The target is 6,7-dimethyl-8-ribityllumazine synthase from a Marinimicrobia bacterium.

Target sequence: MKIAIVISEFNNDISQNLLNGAFLRFKNNFLKNEKIKFEYEKDYYGRGDTSLTIFRVPGAFEIPAAVSQILKNNSIYDAIVTLGCVIKGKTAHFEFISNSVTNSISQISIHKKTNIPIILGVLTTFDYEQALKRSNPKDKDKGGEVMQAAVDTIKTFNKIKK

Starting binder: SNIDYYLALPPVKNGVGEMDLVVTENGKETEAVMKADANAIATLYLDGKKVTSEADRQLFLRWVREVPKSDPQAAEHMKDHVKVLSDNFGDV

A model of the two together, with the target as the first chain:
Amino acid sequence: MKIAIVISEFNNDISQNLLNGAFLRFKNNFLKNEKIKFEYEKDYYGRGDTSLTIFRVPGAFEIPAAVSQILKNNSIYDAIVTLGCVIKGKTAHFEFISNSVTNSISQISIHKKTNIPIILGVLTTFDYEQALKRSNPKDKDKGGEVMQAAVDTIKTFNKIKK
Amino acid sequence: SNIDYYLALPPVKNGVGEMDLVVTENGKETEAVMKADANAIATLYLDGKKVTSEADRQLFLRWVREVPKSDPQAAEHMKDHVKVLSDNFGDV
């Protein structure tokens, strides 16, 4: 099982929560070694044919392009998970970024050449407190939720290909 | 003997880096950690204890050489970390 994460660095404490939750869910499914611990700065966790690779971009807007680059240059991944956070400001910028990211990821996911799950994990919230609750691994655990969705969707795609 | 392992890496940045490697060999699991400071000076740890003996250093370096031989993805991700080790201890 090889999973790539594309994560945006903007809203860094939210990004840390999202990545931590996603890591813990990946570990509990595939890396049952108690000595392996989460650290935000780590880009790779691996054992044989099981790995979690983290690609980082500055903001949520860069996520779809990074996903496209992975698909163009790599065939090793069983799924791609996207993680990020866009918090509403006082301008239309929030709506442009949120719509652009969501629509682009959706279009990549359904493209005829995309053969693996592409999971949307970009939070779009009205304020920071909502983002904290939704990203917290001990609360709504959005990062863990989308990692589990990647695992489950891989299984569904395998059933379809039969 | 066969080696089972887990590998976790931050990138090497300006000589600063870390490699966290958990090796299972002959039923014994050991956490091997390399930490490199801003001068790219590497310190090695086995199960959280600083490596001070040549025997333990050679054990660490043997694992670094052997673990990625059958895993090209691990070998690629370790490339810069292996260079830090070679610069500090030679012949990795």

Every structure and binding outcome we discuss comes from computation, and none has been measured.

## Step 1: Leu7, Leu9 and Ala74

The thing to know about p.Leu7Gln + p.Leu9His + p.Ala74Leu is that it is predicted to weaken the interaction. In the binder's first strand, Leu7 rests against target Tyr44 and makes a backbone hydrogen bond with Gly46, while Leu9 pairs with the backbone of target Asp43 and Tyr44. Ala74, in the binder's second helix, only grazes Tyr44. The variant has no reliable docked position, and we cannot single out a cause. The starting binder remains our working design.

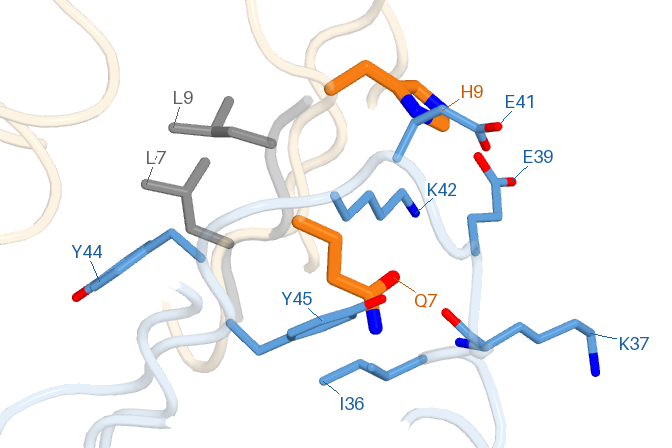
Here p.Leu7Gln and p.Leu9His are overlaid on the earlier pose near target Lys42, Tyr44 and Tyr45, with old side chains gray, new ones orange and target residues blue. In every panel, a dashed line is a polar contact in that particular model; only those that persist from model to model count as bonds in the text.

## Step 2: Glu29

Next is p.Glu29Val, and the predicted verdict is an equivalent binder. Glu29, in the binder's third strand, lies against target Lys35 and shares a backbone hydrogen bond with it. Valine hardly reaches that lysine, so the contact seems dispensable. We keep the working design.

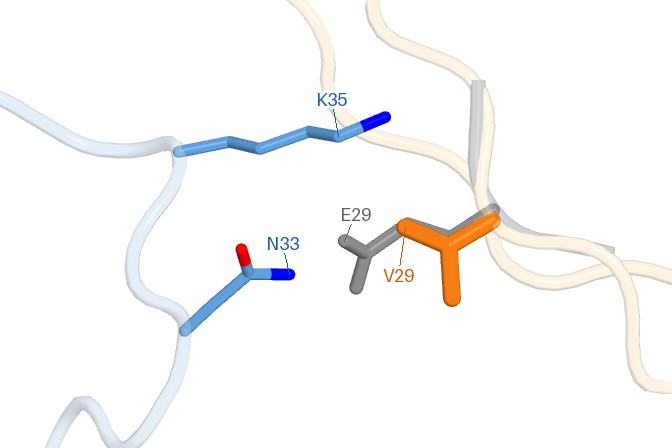
We see p.Glu29Val beside target Asn33 and Lys35.

## Step 3: Asp4

If you make p.Asp4Ser, predicted binding stays put. Asp4, in the binder's first strand, forms a salt bridge with target Arg47, which the neutral serine only brushes. Perhaps water competes well for these charges, leaving the bridge little net value. Asp4 stays.

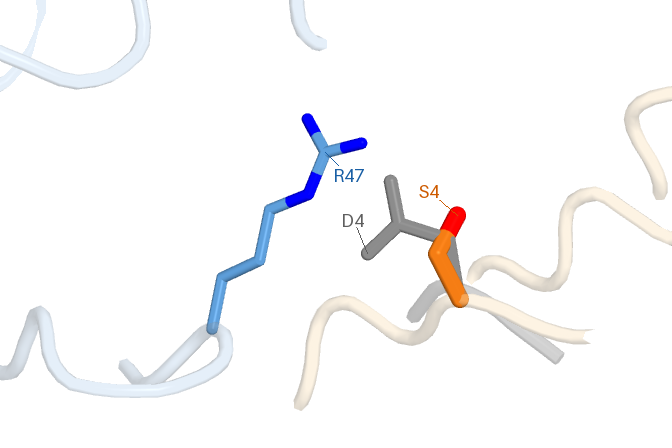
This is p.Asp4Ser next to target Arg47.

## Step 4: Ala8

Should p.Ala8Asp be made, recognition of the target is expected to deteriorate. Binder Ala8 nestles against target Lys42 and Tyr45, and with aspartate no dependable complex emerges. A short acidic side chain may be costly to shield from water here, especially with target Glu39 nearby. We retain alanine.

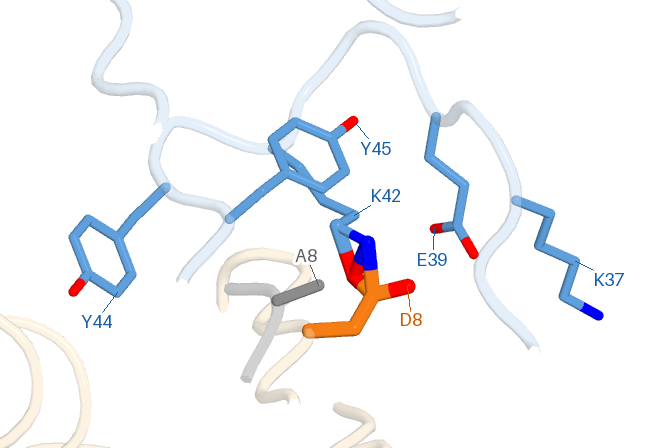
The view shows p.Ala8Asp among target Glu39, Lys42 and Tyr45.

## Step 5: Ala8, Val22 and Glu29

The binder bearing p.Ala8Pro + p.Val22Met + p.Glu29Asn is predicted to underperform the working design. Its placement is uncertain, so we cannot follow Ala8's contacts, or those that second-strand Val22 and Glu29 make with target Lys35. Proline lacks a backbone NH and could distort the strand between Leu7 and Leu9, though this combination cannot prove that. We keep none of the three.

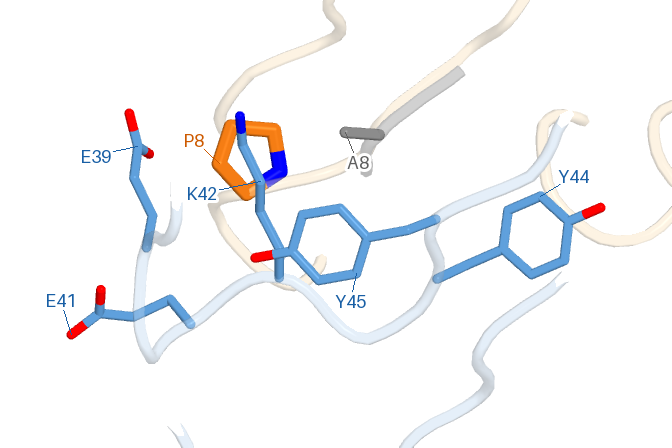
Here p.Ala8Pro is superimposed on the earlier pose near target Lys42, Tyr44 and Tyr45.

## Step 6: Gln73

The thing to know about p.Gln73Glu is that it greatly strengthens the predicted interaction. Gln73, in the binder's second helix, hydrogen-bonds to target Lys2, Ser51 and Thr53 and leans on Tyr44 and Ile76. Glutamate, nearly identical in shape, keeps those partners and turns the Lys2 contact into a salt bridge. Adding a complementary charge without disturbing the fit probably explains the gain.

Elsewhere, binder Tyr5 settles against target Arg47, and both Tyr5 and binder Asp71 hydrogen-bond to the backbone of target Gly48. This becomes the working design.

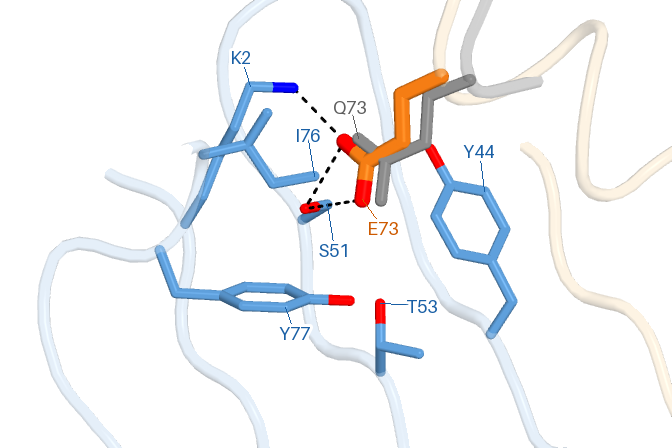
We see p.Gln73Glu surrounded by target Lys2, Tyr44, Ser51, Thr53 and Ile76.

## Step 7: Tyr6, Pro11 and Val22

For p.Tyr6His + p.Pro11His + p.Val22Leu, the predicted verdict is a severely impaired binder. Binder Tyr6 spans target Leu31, Asn33, Ile36 and Arg47. The smaller histidine reaches only the last two and gives up the hydrogen bond to Arg47. His11 touches target Asp43 as the loop proline does, while Leu22 holds target Lys35 but loses Ile36.

Binder Asp47 also loses its salt bridge to Lys35, and binder Asp20 approaches the like-charged target Glu39. Poorer coverage of the target loop around Asn33 may contribute, but the replacements cannot be separated. We discard them.

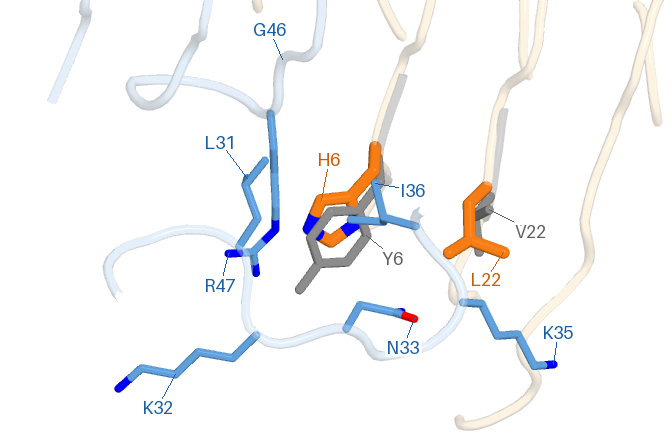
This view shows p.Tyr6His and p.Val22Leu near target Leu31, Asn33, Lys35, Ile36 and Arg47.

## Step 8: Tyr5, Ala8 and Glu73

If you make p.Tyr5Phe + p.Ala8Leu + p.Glu73Lys, predicted binding goes down sharply, and no trustworthy pose remains. Phenylalanine lacks the hydroxyl that binder Tyr5 can offer target Gly48, leucine adds bulk by target Lys42 and Tyr45, and Lys73 would face target Lys2 with the same charge. That reversal is a natural suspect, although it is never tested alone. The working design stands.

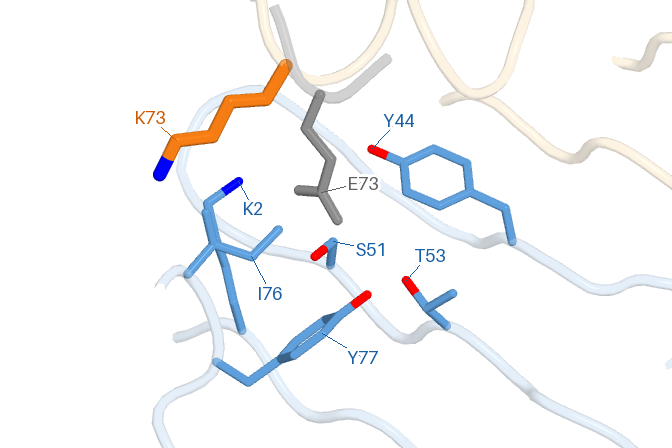
Here p.Glu73Lys is laid over the earlier pose beside target Lys2, Ser51 and Thr53.

## Step 9: Thr30

Should p.Thr30Val be made, recognition is expected to continue essentially unaltered. Thr30, in the binder's third strand, has no consistent target partner, and the similarly sized valine just skims target Lys35. Binder Tyr5 slips off target Arg47 at no evident cost. We keep threonine.

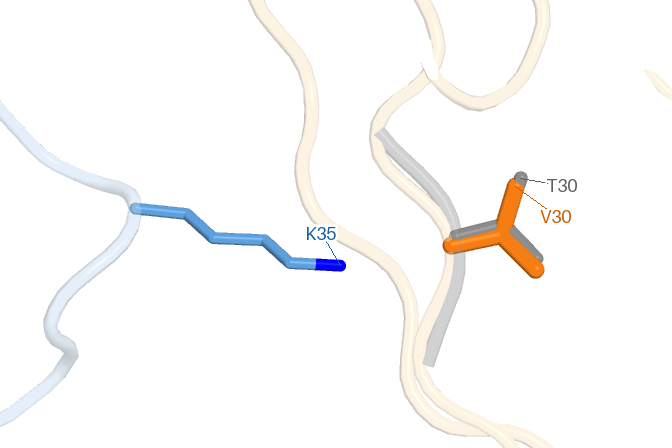
We see p.Thr30Val near target Lys35.

## Step 10: Leu9

The binder bearing p.Leu9Tyr is predicted to fall far short of the working design. Leu9 combines backbone bonds to target Asp43 and Tyr44 with side-chain packing on Tyr44, and the variant cannot be placed with confidence. The larger ring may be awkward to accommodate in this design, but without a pose that remains a guess. Leucine stays.

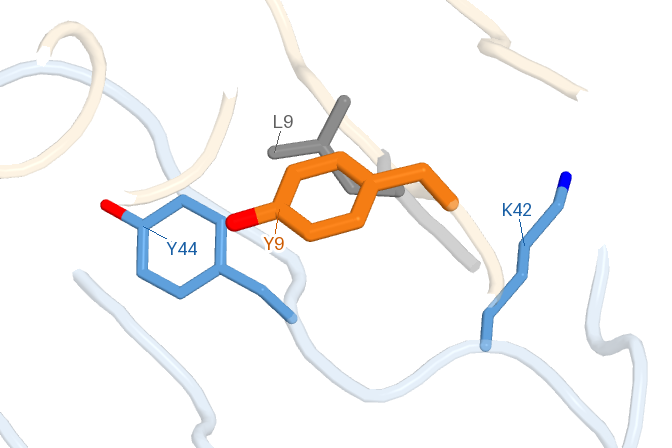
This is p.Leu9Tyr beside target Lys42 and Tyr44.

## Step 11: Ala8, Pro10 and Glu29

The thing to know about p.Ala8Lys + p.Pro10Glu + p.Glu29Ile is that it weakens the modelled interaction. Binder Lys8 preserves alanine's packing and adds a salt bridge to target Glu39. Glu10, in the first strand, touches target Glu41 and Lys42 as proline does. Ile29 still meets target Lys35, but forfeits glutamate's salt bridge there and its hydrogen bond to Asn33.

Binder Glu18 gains a bridge to Lys42, while binder Asp20 nears Glu39. Acids placed beside target acids may offset the gains, so new salt bridges are no guarantee. We leave these replacements behind.

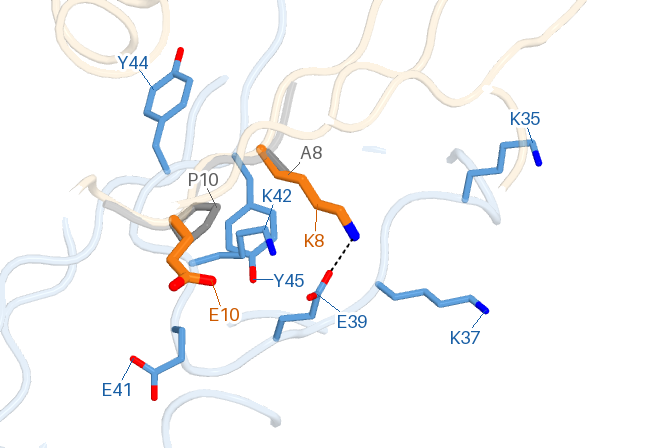
The view shows p.Ala8Lys and p.Pro10Glu near target Glu39, Glu41, Lys42 and Tyr45.

## Step 12: His77

For p.His77Tyr, the predicted verdict is a much poorer binder. Both residues pack from the binder's second helix onto target Tyr44 and Thr53, so the local contacts do not explain the drop. Farther away, binder Tyr5 loses target Arg47 and Gly48, while binder Glu29 gains a backbone bond to target Lys35. The larger ring might shift how the binder sits. We retain histidine.

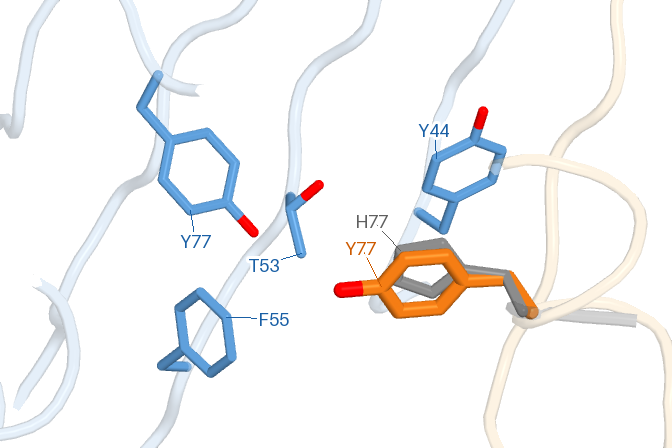
We see p.His77Tyr near target Tyr44, Thr53, Phe55 and Tyr77.

## Step 13: Tyr6, Pro10 and Lys50

If you make p.Tyr6Glu + p.Pro10Ala + p.Lys50Glu, predicted binding goes up. Binder Glu6 still lies against target Leu31, Asn33 and Arg47. It gives up Ile36 and tyrosine's hydrogen bond to Arg47, but bonds to the backbone of target Lys32 and Asn33. Ala10 keeps target Lys42 and releases Glu41. Position 50, in a binder loop, has no lasting target contact either way.

Nearby, binder Ala8 picks up Ile36, Val22 shifts from Lys35 to Asn33, and binder Glu31 meets Lys35. A carboxylate plausibly suits this loop's backbone NH groups and basic surroundings, but the credit belongs to the trio. All three enter the working design.

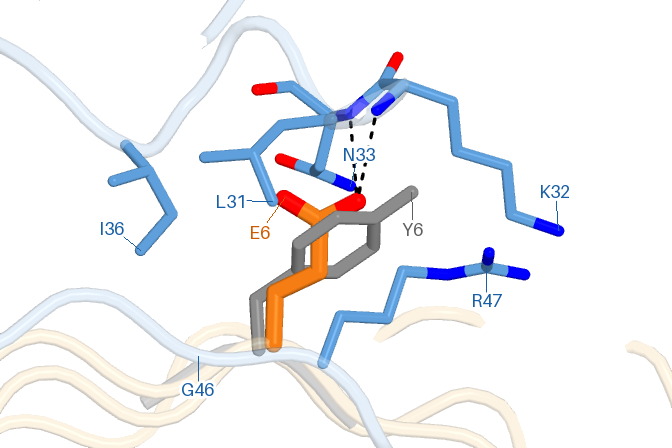
This is p.Tyr6Glu among target Leu31, Lys32, Asn33, Ile36 and Arg47.

## Step 14: Glu73

Should p.Glu73Asp be made, predicted recognition stays about the same. The binder's shorter aspartate keeps the salt bridge to target Lys2 and the hydrogen bond to Ser51, while losing the packing on Tyr44 and Ile76. Charge therefore seems to matter more than length. We continue with glutamate.

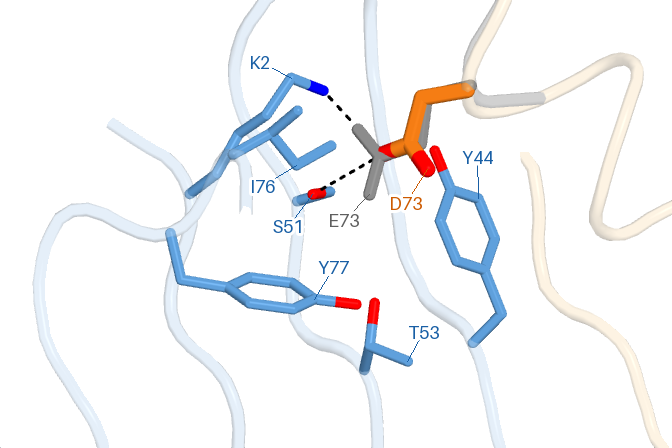
Here p.Glu73Asp appears with target Lys2, Tyr44, Ser51 and Ile76.

## Step 15: Leu9, Val22 and Glu73

The binder bearing p.Leu9Tyr + p.Val22Tyr + p.Glu73Met is predicted to underperform the working design. This time binder Tyr9 retains leucine's backbone bonds and packing, so tyrosine does not always prevent docking. Tyr22 adds target Lys35 to valine's contacts with Asn33 and Ile36. Met73 abandons all of glutamate's partners and touches target Gly48 instead.

Binder Glu6 also loses packing on Asn33 and Arg47, although binder Asp71 regains its bond to Gly48. Losing the acid at 73 fits the decline, but Tyr9 is also suspect. We adopt none of these.

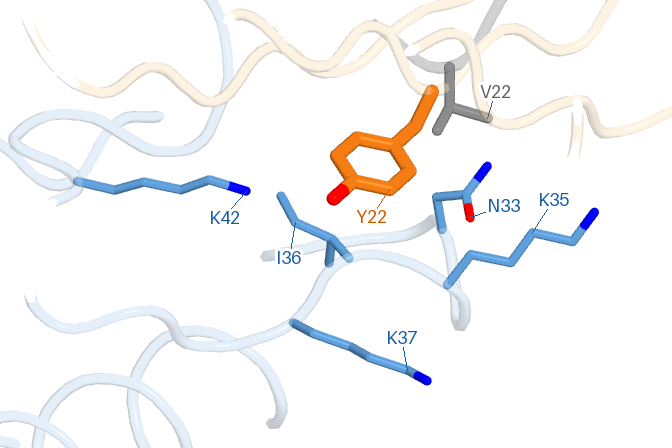
We see p.Val22Tyr near target Asn33, Lys35 and Ile36.

## Step 16: Pro68

The thing to know about p.Pro68Met is that it is predicted to strengthen the interaction. Neither residue, in the binder's first helix, makes steady contact with the target. However, nearby binder Asp71 recovers its hydrogen bond to the backbone of target Gly48. Removing proline may let the helix and following loop settle differently, an indirect effect we can only infer. We carry methionine forward.

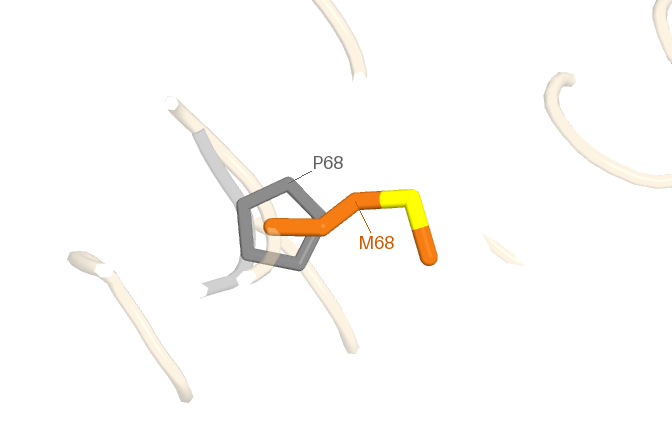
This is p.Pro68Met, with no target residue close enough to draw.

## What the target wants

The best design overall carries p.Tyr6Glu + p.Pro10Ala + p.Lys50Glu + p.Pro68Met + p.Gln73Glu. It has a confidently modelled interface and far better predicted binding than the start.

Final binder: SNIDYELALAPVKNGVGEMDLVVTENGKETEAVMKADANAIATLYLDGKEVTSEADRQLFLRWVREVMKSDPEAAEHMKDHVKVLSDNFGDV

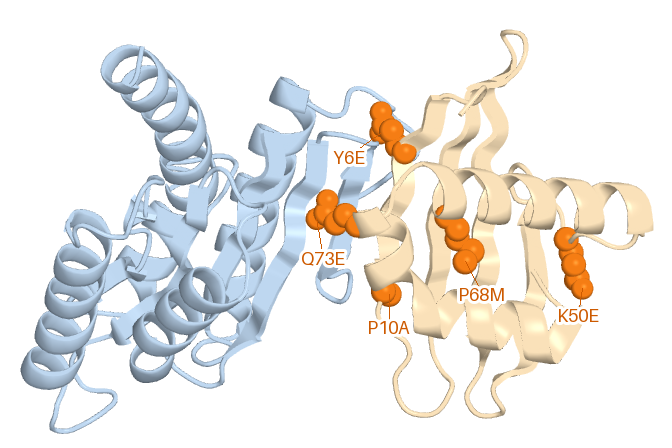
The whole final complex shows the target in pale blue, the binder in pale orange and side chains that differ from the start as orange spheres.

The predictions favor a binder strand that pairs with target Asp43, Tyr44 and Gly46, using leucines at 7 and 9 to pack on Tyr44 and a small alanine at 8. From the second helix, they favor an acid at 73, glutamate or aspartate, facing target Lys2 and Ser51, with His77 against target Tyr44 and Thr53.

They also favor Glu6 at the backbone of the target's Asn33 loop, though only as tested alongside Ala10 and Glu50, and methionine over proline at 68. Binder Tyr5 and Asp71 hold target Gly48, while binder Asp20 and Asp47 pair with target Lys42 and Lys35. Binder positions 4, 29 and 30 appear more forgiving, each tolerating the single replacement tried alone there.

The predictions argue against aspartate at 8 and tyrosine at 9 or 77. More tentatively, since the evidence comes from combinations, they disfavor histidine at 6, proline or long side chains at 8, and lysine or methionine at 73.